Side-chain choices for a minibinder against a DUF3783 domain-containing protein

The surface covered by this 65-residue minibinder lay on a DUF3783 domain-containing protein from Bacillota. It ran from a largely hydrophobic patch, made of a helix, strands and nearby loops, across to the target's C-terminal helix and tail. All structures and binding outcomes described here were computed rather than measured.

Target sequence: MQQKSTQKILLFSVAAQKVEKIKALCKNLGISVQQVEKSDYGQKLGAIAGITGFKKDGSRYSGADFPAELLVFSGINSSQMDIFLAEYKKAGIEPIGCKAVVTPDNVFWSADKLFREIFREHLFMNR

Starting binder: DPRREYYDGLNAKLLARKLRRVRRRLRRESEDPEEVRRRFGEYKAYVARRYPGVFRAYLALLAAQ

Structure prediction before any mutation:
């Protein structure tokens, strides 16, 4: 049976205590939270998110951990995203500066590539 | 492509929050309001060139407020 799309948030380079706070927040929203292992940072986003038609290859990521936290929305619709972002702010959890949505374009990118693209934007605004 | 427009809308929401945070950071880093306006404008121009669909959706989002 094919795996169904799920409403999920992928977390990269986020400390375990913060992951638990985000999981607690998402429990009542019907949103899964997945802390992605560094060994998977080279895998396609679609494979990490478990999207039908994507499979992890046999490779493992051996590069450095991300120097910043990354949060990725997968299968999250517009109203759920609004609710999550509002509830996140209300909960007082430290912001995660790099956020993205899985799209038909970036679903084929590795998480590492996605992070590099987003982090470049983040650094553009230094000073 | 209607799928592109949908995702541009989602990304526009993230962009709106990012831009507010960037502006606050620039104001903390600089005492000169003209420098803040210049640097914020440069960032917005970069985003508009790099992600024109998302930036257009962001402008539409602002106009609806």
């Amino acid at each position: 049976m094919q795996q169904k799309s799920t409403q999920k948030i992928l977390l990269f380079s986020v400390a375990a205590q913060k992951v638990e706070k985000i999981k607690a927040l998402c429990k009542n929203l019907g949103i899964s939270v997945q802390q992605v292992e560094k060994s998977d940072y080279g895998q396609k986003l679609g494979a990490i998110a478990g999207i039908t038609g994507f499979k992890k290859d046999g490779s493992r990521y051996s590069g450095a951990d991300f120097p910043a936290e990354l949060l990725v929305f997968s299968g999250i619709n517009s109203s759920q995203m609004d609710i999550f972002l509002a509830e996140y702010k209300k909960a007082g959890i430290e912001p995660i500066g790099c956020k993205a949505v899985v799209t038909p374009d970036n679903v084929f990118w590795s998480a590492d590539k996605l992070f590099r693209e987003i982090f470049r934007e983040h650094l553009f605004m230094n000073r | 492509d209607p799928r592109r427009e949908y995702y541009d809308g989602l990304n526009a929401k993230l962009l709106a929050r990012k831009l507010r945070r960037v502006r606050r950071r620039l104001r903390r880093e600089s005492e000169d309001p003209e420098e803040v306006r210049r640097r914020f404008g440069e960032y917005k121009a970069y985003v508009a060139r790099r992600y024109p669909g998302v930036f257009r959706a962001y402008l539409a989002l602002l106009a609806a407020q």

In the starting model, the binder's first helix laid Y7, L10 and L14 along a stretch of target that included F73, M81, V101 and P104, while binder K13 formed a salt bridge with target D82. The binder's second helix faced the target's C-terminal region, from E117 to R127. Each trial was built on the best design so far and compared with it.

The L14W variant showed far poorer predicted binding. L14, on the binder's first helix, had nestled among target F73, M81, K99 and A100, and with tryptophan there the binder could not be placed reliably. The pocket probably suited a leucine but lacked room for a rigid double ring.

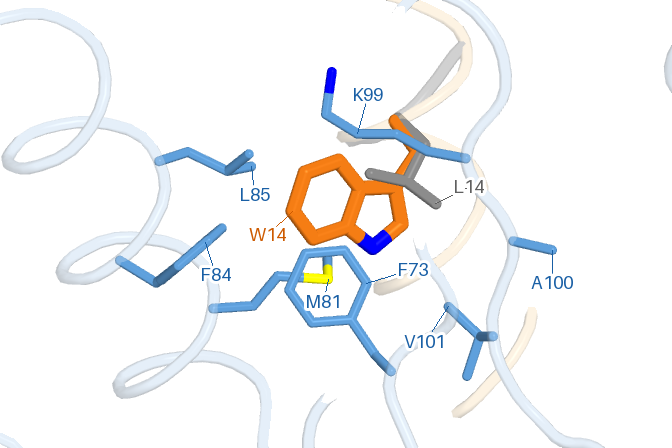
L14W laid onto the earlier design's pose near target F73, M81, K99 and A100, with the old side chain gray, the new one orange and target residues blue. Throughout, dashed lines are the polar contacts of just the one model drawn; the text follows the consensus of the predictions, so the two can differ.

R39W seemed to hurt predicted binding badly. R39, on the binder's second helix, had hydrogen-bonded to the backbone of target R127. Tryptophan rested against target M125 instead, and binder R25 lost its bond to that methionine's backbone. A new hydrophobic contact apparently did not make up for polar bonds at the end of the target chain.

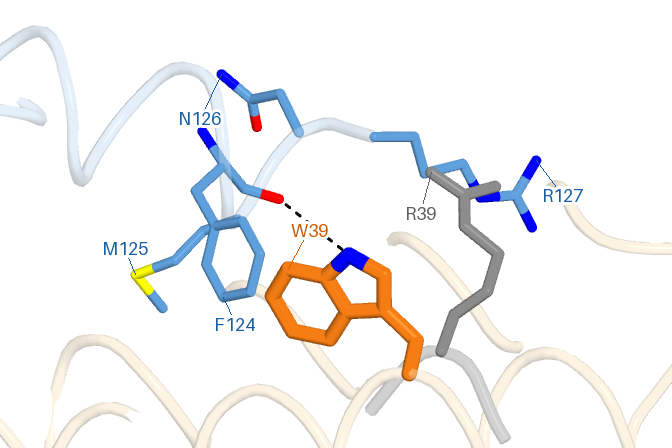
R39W beside target F124, M125, N126 and R127.

K18Q was predicted to be detrimental to binding. This first-helix lysine had made hydrogen bonds to target H122 and the backbone of G97, whereas glutamine only leaned on target M125. The shorter, neutral amide presumably could not bridge the target's loop and helix as the lysine amine had.

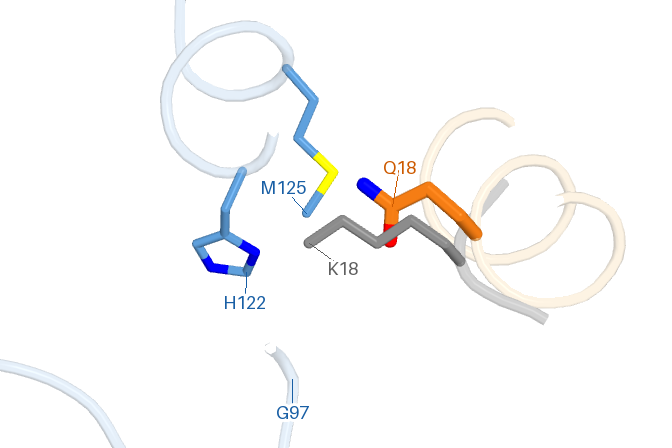
K18Q with target G97, H122 and M125.

With R17Q, the binder's modelled hold on the target became tighter. Arginine had lain against target L85 from the first helix, and glutamine instead hydrogen-bonded to target K99. A neutral acceptor may have been a better neighbor for that lysine, which already had binder R21 close by. The mutation was carried forward, although the salt bridge from binder R50 to target E117 was lost.

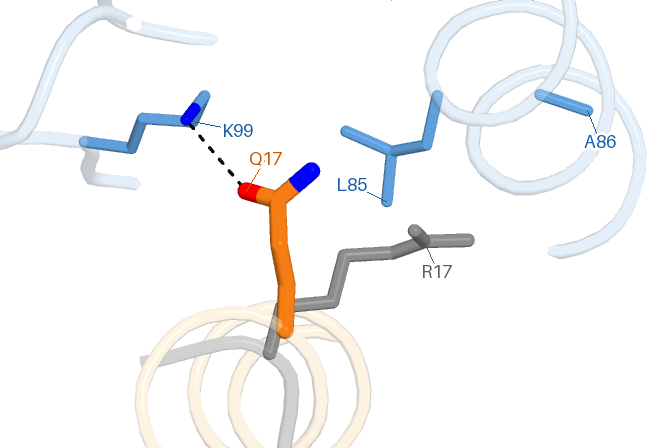
R17Q near target L85, A86 and K99.

Q17N was classed as roughly neutral for predicted affinity. The shorter asparagine lost the hydrogen bond and only grazed target L85 and K99. Binder K13 also came off target M81, while the binder's R50 salt bridge returned. These shifts may have cancelled out, or removing the arginine may have mattered more than the bond to K99. Q17 stayed.

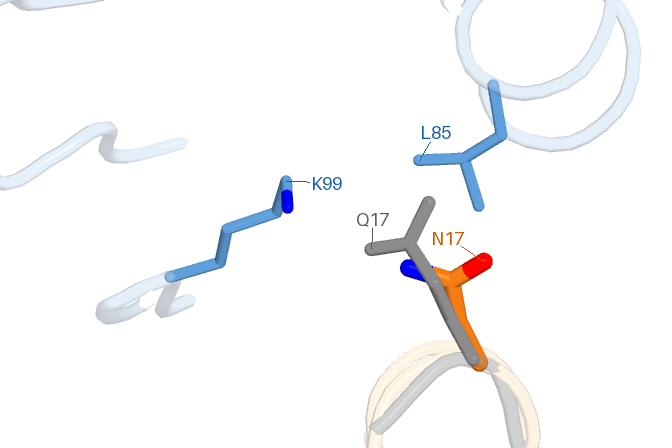
Q17N near target L85 and K99.

The N11A variant showed essentially unchanged binding in the prediction. This first-helix asparagine had only brushed target V101 and T103, and alanine still brushed V101, so there was probably little to lose. Binder L14, Y46 and R50 picked up contacts with target L85, E121 and E117, respectively, without a clear benefit, and N11 was retained.

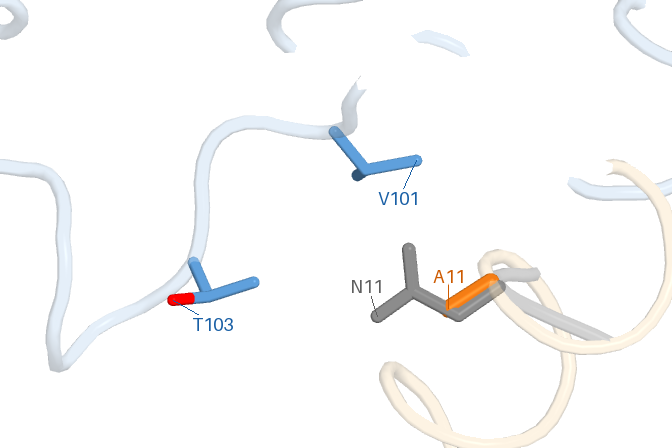
N11A beside target V101 and T103.

Y46R appeared to weaken modelled binding. Both tyrosine and arginine lay against target F124 from the binder's second helix, but in the variant binder K18 lost its hydrogen bond to the backbone of target G97. That loss could have contributed, and an aromatic ring may also have been a better partner for the phenylalanine.

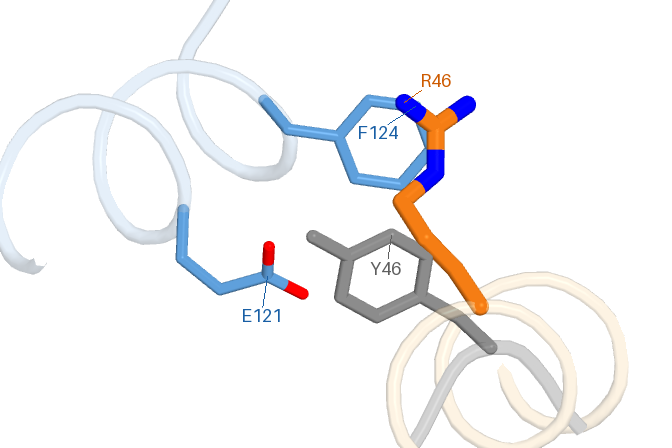
Y46R with target E121 and F124.

Y6R was predicted to be strongly detrimental relative to the best design so far. Y6, early in the binder's first helix, had made only glancing contact with target I76, N77 and S78, yet the variant had no dependable binding position. Those light contacts did not explain so large an effect.

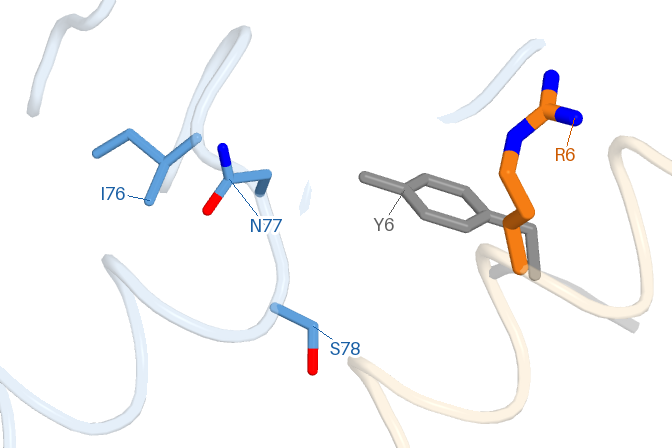
Y6R laid onto the earlier design's pose beside target I76, N77 and S78.

L10E left the binder's computed hold far looser. This first-helix leucine had been tucked against target S78, M81 and V101, and the glutamate variant yielded no convincing complex. The likely reason was the cost of stripping water from a carboxylate and placing it against methionine and valine, neither of which could balance its charge.

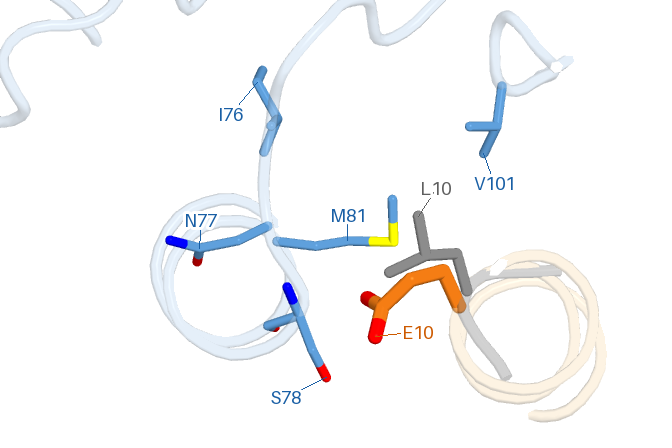
L10E laid onto the earlier design's pose near target S78, M81 and V101.

The Y46M prediction fell in the affinity-reducing class. Methionine kept the tyrosine's contact with target F124 and added one with E121. Elsewhere, binder K13 and K18 lost their packing against target M81 and M125, respectively, and binder R25 moved its hydrogen bond from the target's M125 backbone to N126. Since arginine and methionine both reached F124 and both did worse, the position seemed to prefer a ring to a flexible chain.

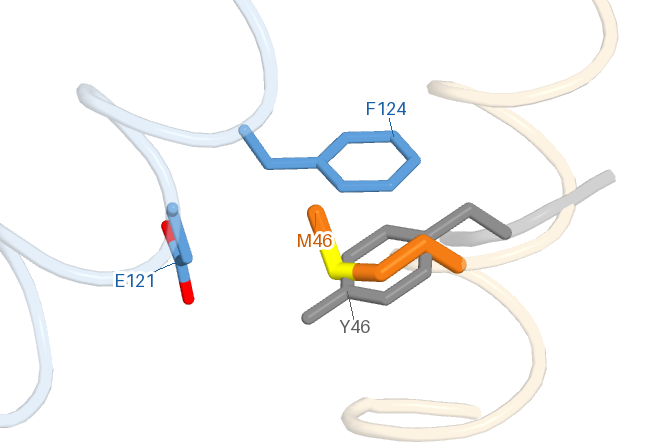
Y46M with target E121 and F124.

The Y43K variant showed better predicted binding. The second-helix tyrosine had rested on target F124 and M125 and, by this stage, hydrogen-bonded to the backbone of R127. Lysine kept all of that and added a bond to the F124 backbone, while binder R50 regained its salt bridge with target E117. Carbonyls left exposed at the end of a helix tend to welcome a positive donor, which could account for the gain. The best design so far now carried R17Q+Y43K.

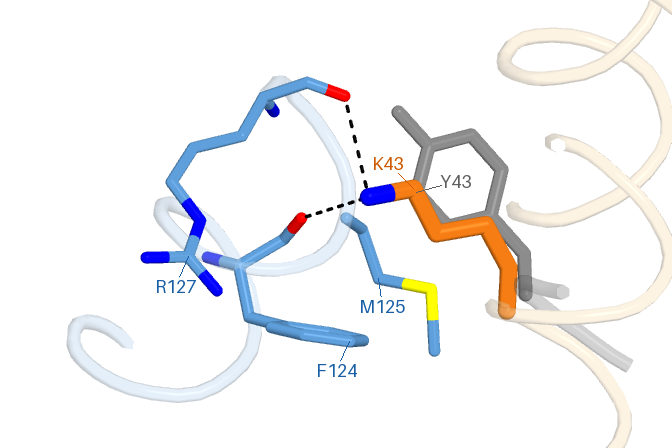
Y43K beside target F124, M125 and R127.

R25A seemed not to matter for computed binding. This first-helix arginine had bonded to the backbones of target M125 and N126 and lain along N126, while alanine made no lasting contact. Exposed hydrogen bonds compete with water, so these may have been worth little. The mutation was not kept.

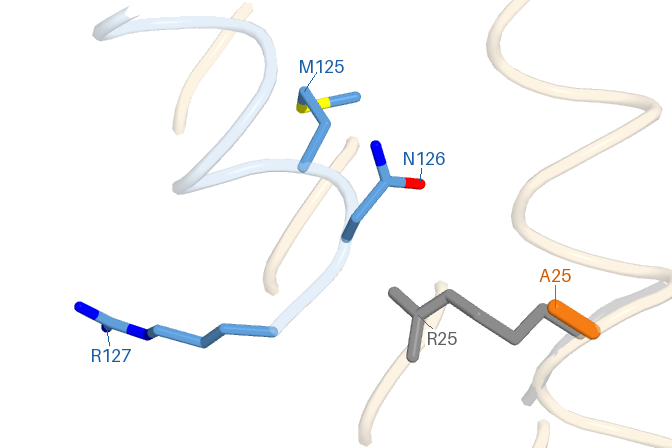
R25A near target M125, N126 and R127.

R25D was expected to be about neutral for binding. Aspartate gave up the same arginine contacts and found no stable partner on the target. With both truncation and charge reversal tolerated, binder position 25 looked peripheral, and the arginine was left in place.

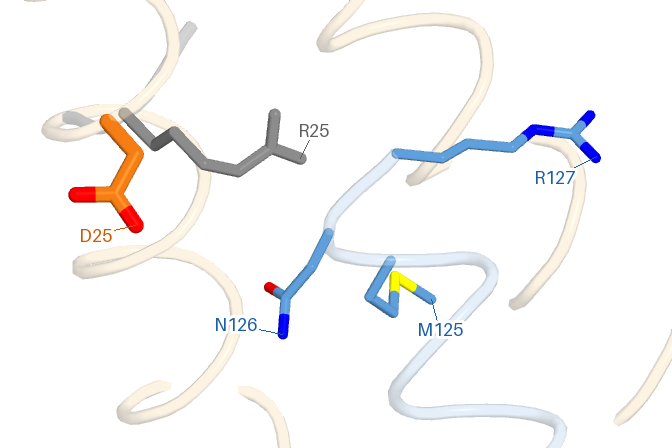
R25D near target M125, N126 and R127.

After K43W, the predicted hold on the target was much looser. Tryptophan still sat against target F124 and M125 but lost the lysine's bonds to the F124 and R127 backbones. Binder R50 was no longer close to the like charge of target R120, which did not rescue the variant. Packing alone appeared insufficient here, and the extra bulk may have added to the penalty.

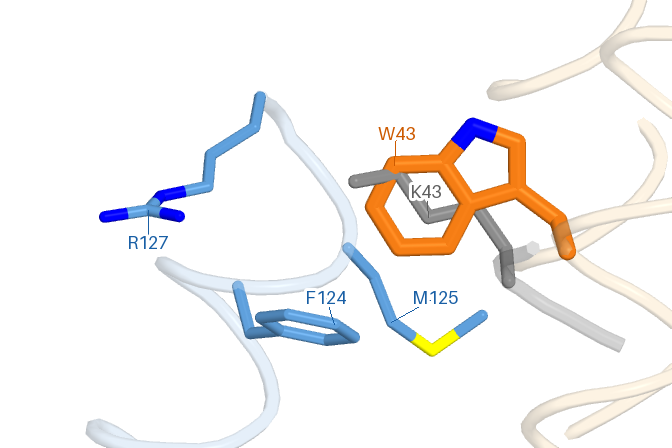
K43W beside target F124, M125 and R127.

K43R came out as approximately affinity-neutral in the model. Arginine kept the bond to the target's R127 backbone and the contact with M125, but left F124 and bonded to the M125 backbone instead. That fitted a preference for a long, positive donor, whichever carbonyl it reached. K43 was retained.

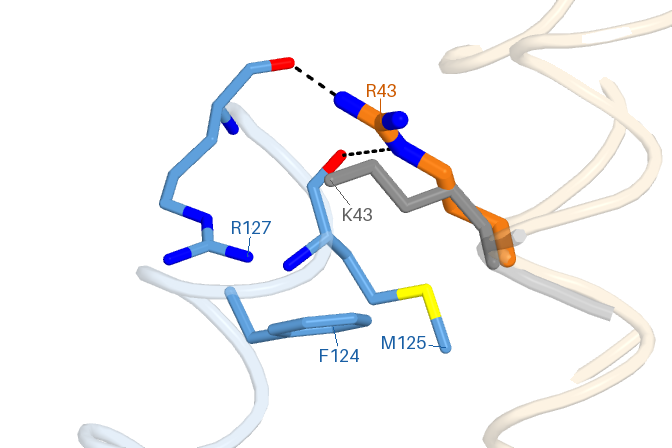
K43R beside target F124, M125 and R127.

The Y7F variant showed about the same computed binding. Either ring lay against target T103 and P104 from the binder's first helix, suggesting that the tyrosine hydroxyl contributed little. Y7 stayed.

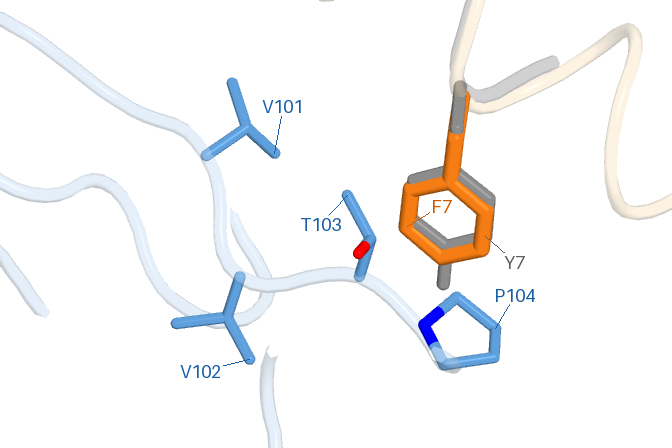
Y7F with target V101, V102, T103 and P104.

E42L appeared to make little difference to predicted binding. Glutamate and leucine alike only skimmed target F124 from the second helix, probably too distantly for a hydrophobic side chain to help. Binder R50 lost its close approach to target R120 without evident benefit, and the mutation was not adopted.

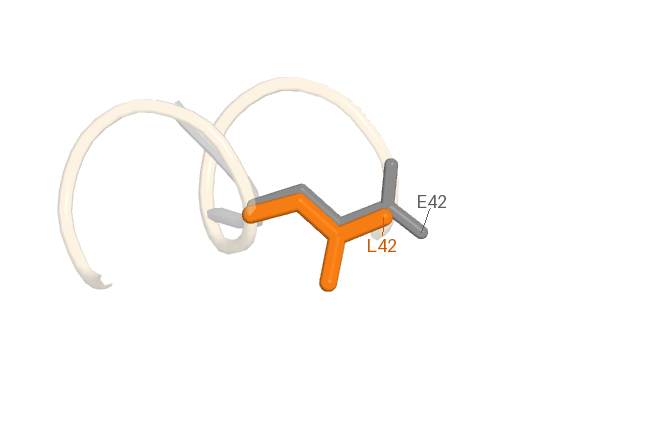
E42L, with no target residue close enough to be drawn.

The best design overall was R17Q+Y43K. It ranked far above the starting binder in predicted binding, and its interface was modelled with confidence.

Final binder: DPRREYYDGLNAKLLAQKLRRVRRRLRRESEDPEEVRRRFGEKKAYVARRYPGVFRAYLALLAAQ

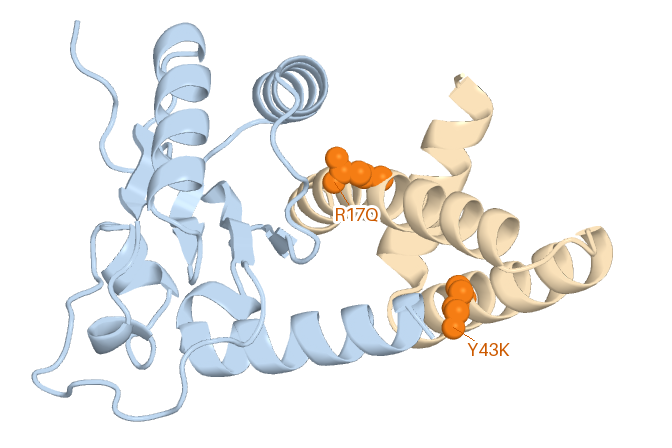
The whole final complex, with the target pale blue, the binder pale orange and the R17Q+Y43K side chains as orange spheres.

On the binder's first helix, the predictions favored leucine-sized hydrophobic side chains at positions 10 and 14, facing the target patch around F73, M81 and V101. They also favored a neutral amide at 17, near target K99, and a lysine at 18 that reached target G97 and H122. Either tyrosine or phenylalanine served at 7, and tyrosine was worth keeping at 6, although the reason was unclear.

On the second helix, the predictions favored long, positive hydrogen-bond donors toward the target's C-terminal backbone, with arginine at 39 and lysine or arginine at 43, plus a tyrosine at 46 against target F124. Binder positions 11, 25 and 42 tolerated the replacements tried. The choices to avoid were tryptophan at 14, 39 or 43, glutamate at 10 and arginine at 6, followed by the less severe glutamine at 18 and arginine or methionine at 46.